Client: A single tryptophan sits among the loops of this site on a putative GcrA cell cycle regulator from Alphaproteobacteria, and I have a nanobody design aimed there.

The target, possibly one domain of the protein: MSWTEERIGKLRELWGQGMSASEIAELLGNVTRNAVIGKAHRLGLSGRPSPIKKKPTRGATILSLTERMCKWPVGDPKHPDFHFCGKPALPGMPYCAEHAALAYQPAKKREEERKFSVA

The starting nanobody, numbered straight along the chain rather than by an antibody scheme: QVQLVESGGGLVQAGGSLRLSCAASGYTDSIDIMGWFRQAPGKEREGVAAMFLASDATLYADSVKGRFTISRDKGKNTVYLQMDSLKPEDTATYYCAALRLIRYYEVQFHWGQGTQVTVSS

Here is the predicted structure of the unmutated complex.
Amino acid sequence: MSWTEERIGKLRELWGQGMSASEIAELLGNVTRNAVIGKAHRLGLSGRPSPIKKKPTRGATILSLTERMCKWPVGDPKHPDFHFCGKPALPGMPYCAEHAALAYQPAKKREEERKFSVA
Amino acid sequence: QVQLVESGGGLVQAGGSLRLSCAASGYTDSIDIMGWFRQAPGKEREGVAAMFLASDATLYADSVKGRFTISRDKGKNTVYLQMDSLKPEDTATYYCAALRLIRYYEVQFHWGQGTQVTVSS
Repeated sequence: MSWTEERIGKLRELWGQGMSASEIAELLGNVTRNAVIGKAHRLGLSGRPSPIKKKPTRGATILSLTERMCKWPVGDPKHPDFHFCGKPALPGMPYCAEHAALAYQPAKKREEERKFSVA
Repeated sequence: QVQLVESGGGLVQAGGSLRLSCAASGYTDSIDIMGWFRQAPGKEREGVAAMFLASDATLYADSVKGRFTISRDKGKNTVYLQMDSLKPEDTATYYCAALRLIRYYEVQFHWGQGTQVTVSS
């Protein structure tokens, strides 16, 4: 378990967004929920008990969406249940890691590269 | 392309009212959600109100609930923000936004140029 500057920065951001310690641990990898809680306390992030849990089916609404959040749409935009993933987006991208992989279809990019060069 | 033009901003005393308008043009039949965002100097842009055009369902930021009302003219692609009981902290540039769901789970946001609202005490 290593708390690099990058992992600490991620912890600060995810904690501030209200993500649960379990979710943060899963996203960071190689760290337990309890380790996340303990690190957050040592960093002074917990002015309150663990972050208030968001409901599982509610990422970010169109109103709560920030530039740093994953903008992957969830649900039908014709219905008020529509929302966004809302997980932290990769730097310079509109999606988190999981949704960036889906949004940028590697097969299409690889096919285009194959037309001009075989690697 | 969708083009959005805001109007109705201005200077008003605290406790007063303003009504913002946003006219959409271009390929407007594909717009799913329209709404209002605002940005004060030195702050991040924040959502104010939104309307789902198919259902007329609305969302409001907690800071404006009970004071602001989003509505639309169903015969036109125009949405309105009625702002009542205005406070100095409502001072910001107000932007109209439209959201379209594009294929492959892609969303496209369109933004207006903004209209200034200044609330004096």

Consultant: Every structure and outcome here is computed, not measured. That tryptophan, the target's W72, lies against Y105 in the binder's CDR3. The binder's I33, F37, L99 and F109 gather around target I62, while its F52 rests on target H79, P80 and F82. Each mutant is compared with the template, the best design so far, which begins as your sequence.

Client: Is the L99I/F109Y mutant expected to bind the target worse?

Consultant: Yes, worse. Both original CDR3 residues touch target I62 and F84, and F109 also reaches L65. The changes move a branch point and add a hydroxyl against this greasy patch, but the mutant has no reliable pose to show which matters.

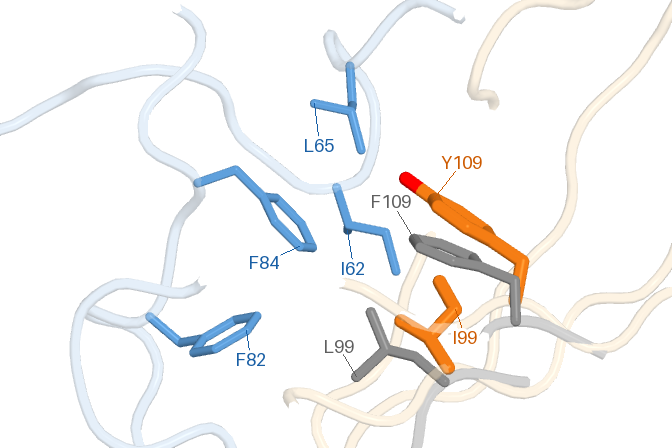
L99I/F109Y overlaid on the template's pose near target I62, L65 and F84, with old side chains gray, new ones orange and target residues blue. Here and below, any dashes link polar atoms that lie close in one sampled model; the text goes by what most predictions agree on, which may be fewer bonds.

Client: Does S55E/L101R compromise predicted binding?

Consultant: No, it's an improvement, and becomes the template. In CDR2, S55 only grazes the target, whereas E55 hydrogen-bonds to its H79. In CDR3, R101 keeps the leucine's contact with target P77, gives up P73 and hydrogen-bonds to the G75 backbone. Both longer, polar side chains find partners, so either could be responsible.

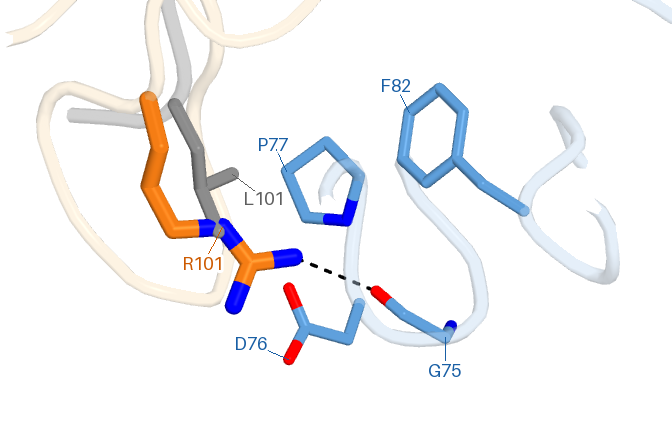
L101R beside target G75, D76 and P77, with the old binder overlaid on the new pose.

Client: Say whether F52M/Y105K raises predicted binding.

Consultant: It doesn't; it lowers it sharply, leaving no dependable pose. In the template, F52 lies on target P77, H79 and P80, while Y105 touches L27 and W72 and hydrogen-bonds to E113. Two rings give way to flexible chains, one charged, which probably cover those surfaces poorly.

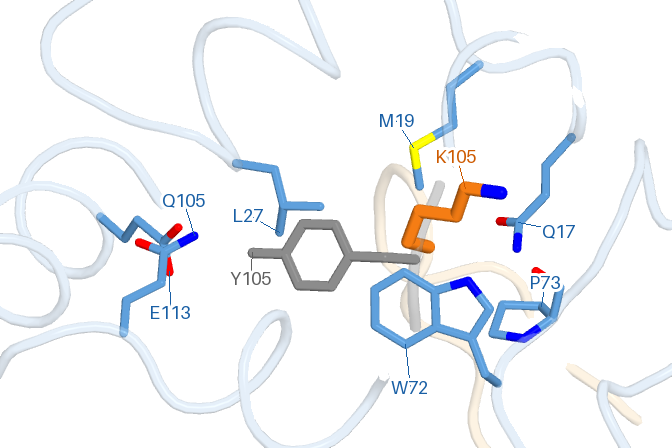
Y105K overlaid on the template's pose near target L27, W72 and E113.

Client: Is D32N/F52Y going to bind worse?

Consultant: Yes, the prediction is worse. D32 in CDR1 forms a salt bridge with target K78, which neutral asparagine loses while still touching P77. Y52 keeps target H79 and P80 but loses P77. The missing charge is a plausible cause, though the added hydroxyl could also contribute.

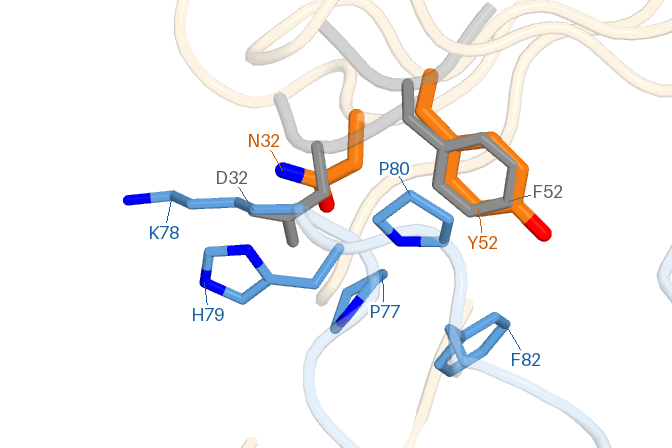
D32N/F52Y beside target P77, K78, H79 and P80.

Client: Does Y105I compromise binding relative to the template?

Consultant: No, it's predicted to match it, and the template stays. Isoleucine still touches target L27 and W72. It loses the hydrogen bond to E113, but gains contact with A103 and a backbone hydrogen bond to Y95. A nonpolar side chain apparently suffices here, even without a ring.

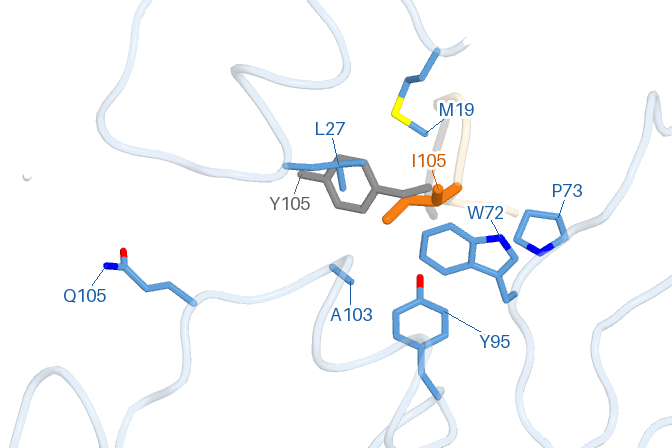
Y105I among target L27, W72, Y95 and A103.

Client: Tell me whether V107Y raises binding.

Consultant: It doesn't; predicted binding falls. V107 in CDR3 sits against target P73 and F84, and tyrosine trades F84 for F82. The binder also loses the D32 salt bridge, F52's contact with target H79 and R101's bond to target G75. The larger ring probably pushes neighbouring loops out of position.

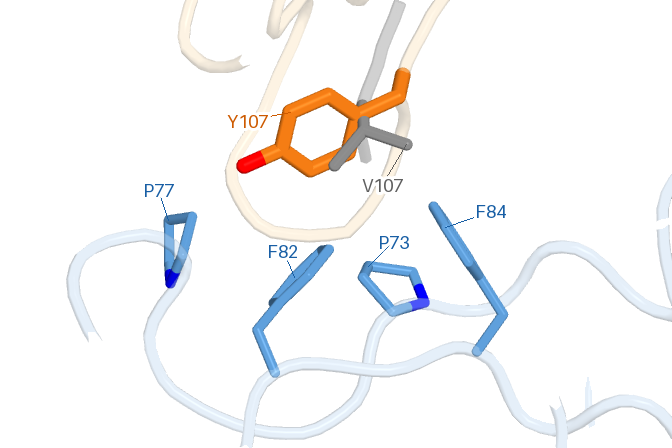
V107Y beside target P73, F82 and F84.

Client: Is the I33A mutant going to bind worse?

Consultant: No, it's predicted to bind better, and we carry it forward. I33 in CDR1 presses on target I62 and F82, while alanine only brushes I62 and P77. The binder's F52 now reaches I62, although F109 leaves it, and D32 settles against target K78 despite nearing the like-charged D76. Removing bulk may let the neighbours seat more closely.

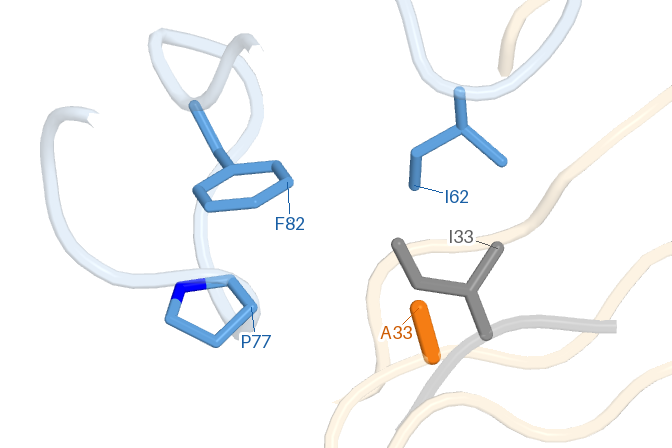
I33A near target I62, P77 and F82.

Client: Does V107F/Q108S compromise predicted binding?

Consultant: Yes, severely, and no trustworthy pose emerges. V107 is now enclosed by target P73, P77, F82 and F84, while Q108 has no lasting target contact. Crowding by the ring would agree with V107Y, though the serine's effect isn't isolated.

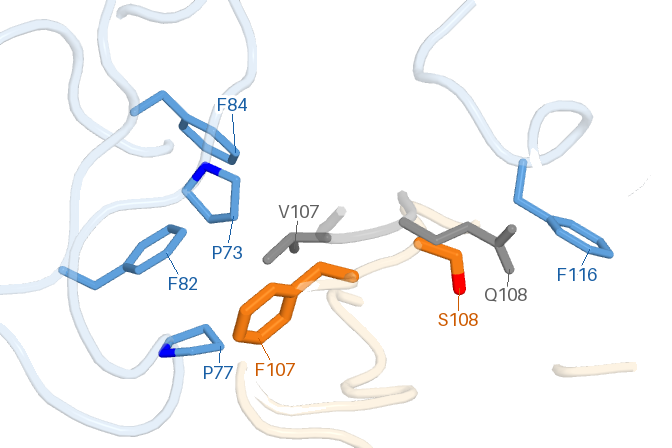
V107F/Q108S overlaid on the template's pose near target P73, P77, F82 and F84.

Client: Say whether R101W/Q108L raises binding.

Consultant: It doesn't; the computed result is far worse, without a settled pose. R101 lies along target P73 and P77 and bonds to the G75 backbone, an arrangement that rigid tryptophan may be unable to copy. Position 108 has no steady contact to lose, but leucine could still affect the loop's shape.

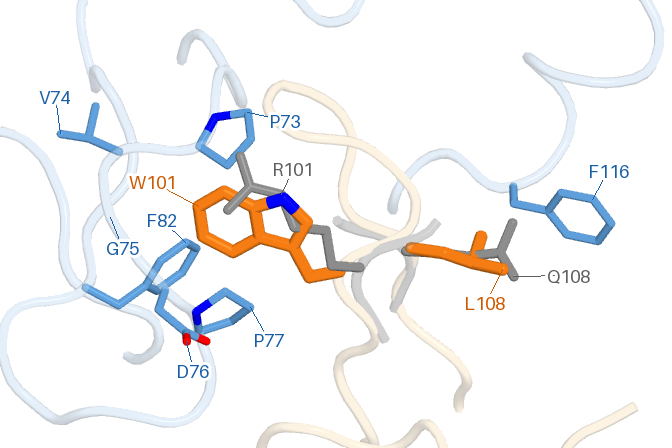
R101W/Q108L overlaid on the template's pose near target P73, G75 and P77.

Client: Will D32Y/L59V bind worse?

Consultant: Yes, far worse by prediction, and its placement is uncertain. Tyrosine removes the charge that pairs D32 with target K78 and adds bulk beside P77. Valine shortens L59 in CDR2, which touches target T61 and L63. Either change could do the damage.

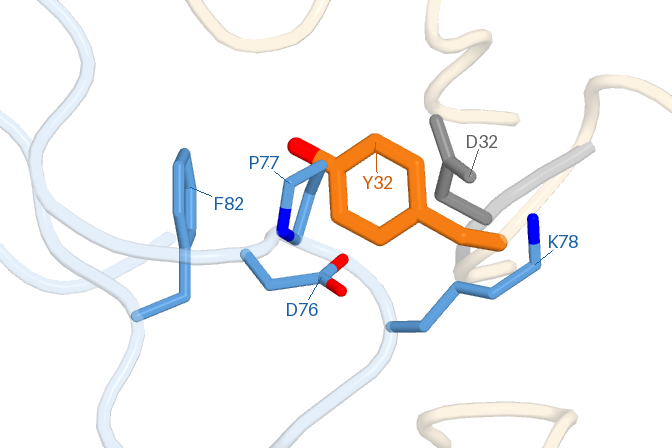
D32Y overlaid on the template's pose near target D76, P77 and K78.

Client: Does E55S/Q108E compromise binding?

Consultant: Yes, it's expected to. In this template E55 only skims target K78 and H79, and serine likewise skims K78 and P80. Neither residue at 108 holds a contact. The binder's D32 and F52 both lose packing against K78, but the changed residues' own contacts explain little.

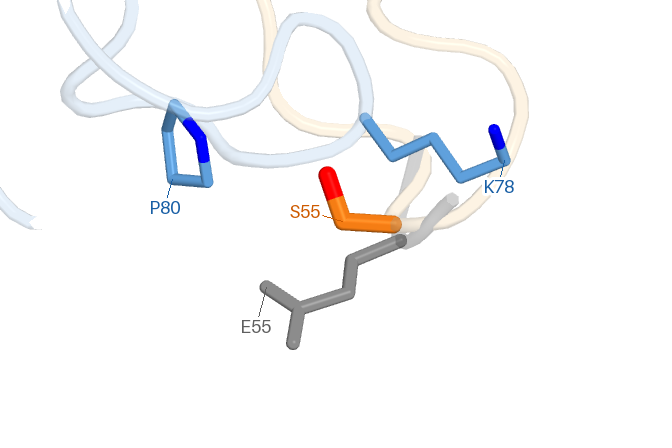
E55S near target K78 and P80, with the old binder overlaid on the new pose.

Client: Tell me whether F52L raises binding.

Consultant: It doesn't; it lowers predicted binding greatly. The phenylalanine spans target I62, K78, H79 and P80, whereas leucine makes only glancing contacts, and the binder's D32 loses its salt bridge too. This single change suggests that the broad ring supports the whole region, and that being hydrophobic isn't enough.

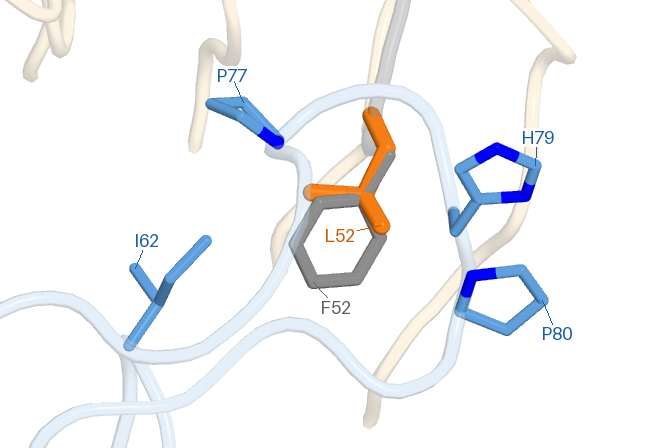
F52L near target I62, P77, H79 and P80, with the old binder overlaid on the new pose.

Client: Is I102P/F109Y going to bind worse?

Consultant: Yes, it's modelled as much worse, with no convincing pose. I102 has no steady target contact, but proline restricts the backbone and could distort CDR3. F109 rests on target L65 and F84. This pair can't separate the proline's effect from the hydroxyl's.

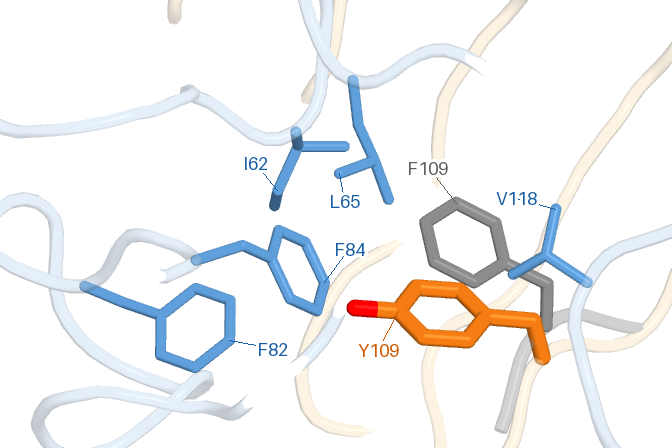
F109Y overlaid on the template's pose near target I62, L65 and F84.

Client: Does R103H compromise predicted binding?

Consultant: No, it comes out about level, so we keep the template. R103 in CDR3 forms a salt bridge with target E113, and histidine makes no lasting contact. That bridge seems to be worth little, as is common for charge pairs exposed to water.

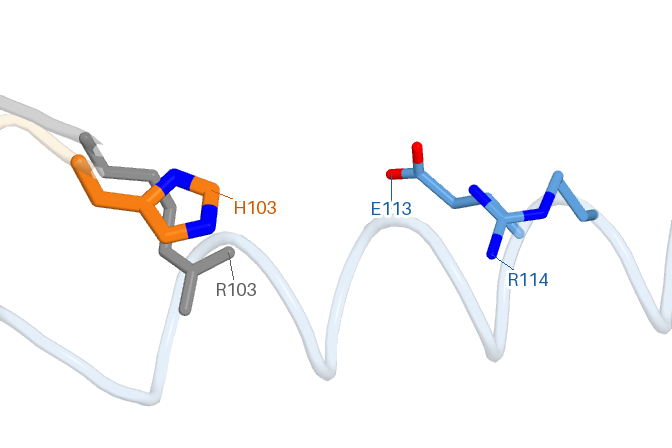
R103H near target E113 and R114.

Client: Say whether D32Y/F109W raises binding.

Consultant: It doesn't; predicted binding drops steeply, and the pose is unresolved. The binder again gives up the charge facing target K78, while a larger ring must fit against L65 and F84. Both D32Y mutants fare badly, which casts suspicion on that change without clearing the tryptophan.

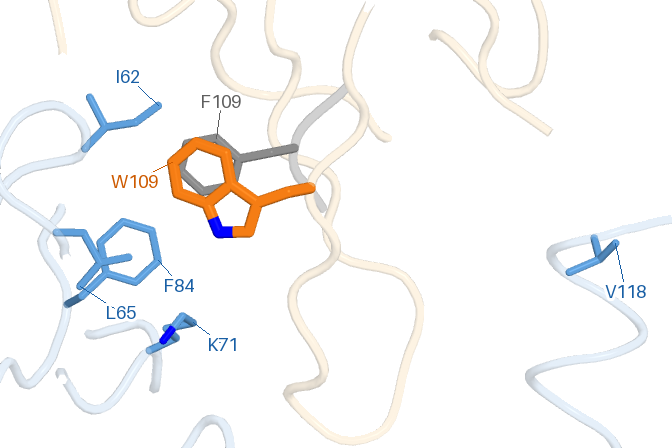
F109W beside target I62, L65 and F84.

Client: Is A54G/F109Y going to bind worse?

Consultant: No, the prediction is better, and it becomes the template. In CDR2, G54 sheds alanine's packing on target K78 and H79 but keeps the backbone hydrogen bond to K78, and neighbouring E55 regains its bond to H79. Y109 retains target L65 and F84 and adds a hydrogen bond to the I62 backbone. Neither change is isolated. The earlier F109Y losses may therefore reflect their partner changes or different templates.

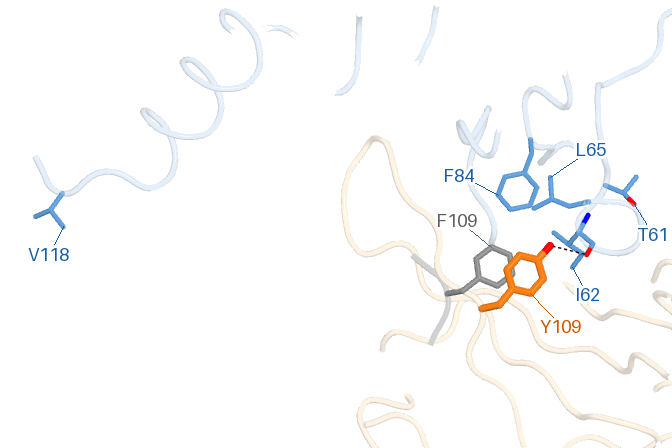
F109Y beside target I62, L65 and F84.

Client: Which design comes out best overall?

Consultant: That one, carrying I33A, A54G, S55E, L101R and F109Y. It is predicted to bind far better than the start, with moderate confidence in the interface.

Its sequence: QVQLVESGGGLVQAGGSLRLSCAASGYTDSIDAMGWFRQAPGKEREGVAAMFLGEDATLYADSVKGRFTISRDKGKNTVYLQMDSLKPEDTATYYCAALRRIRYYEVQYHWGQGTQVTVSS

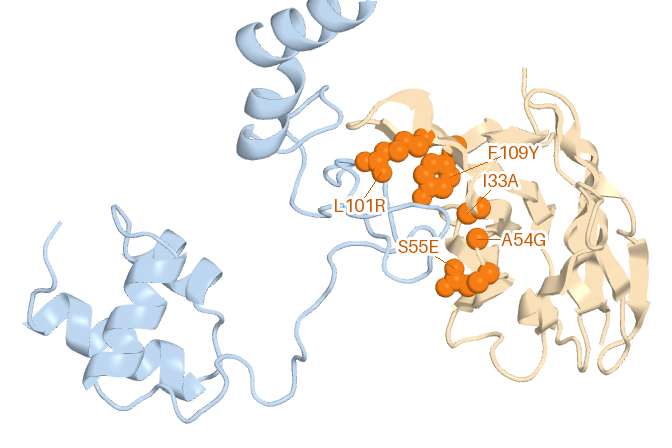
The final complex, with the target pale blue, the binder pale orange and side chains that differ from the start as orange spheres.

Client: So what does this target want from a binder?

Consultant: The predictions favor closely fitted nonpolar contacts bordered by polar ones. On the binder, keep phenylalanine at 52 against the target's I62 and K78 to P80 stretch, and compact valine at 107 among its P73, P77, F82 and F84. Alanine at 33 is preferred to isoleucine. Tyrosine or isoleucine at 105 covers target W72, and tyrosine at 109 can meet L65 and F84 while bonding to the I62 backbone. The binder's F37, A50, L59 and L99 complete the cover over target I62 and L63.

Around that core, the favored design has aspartate at 32 for target K78, glycine at 54 beside glutamate at 55 for H79, and arginine at 101 for the G75 backbone, although these were all changed in pairs. The charge at 103 appears dispensable. Avoid leucine at 52 and large rings at 107, and be wary of removing the acid at 32, putting tryptophan at 101 or placing proline at 102.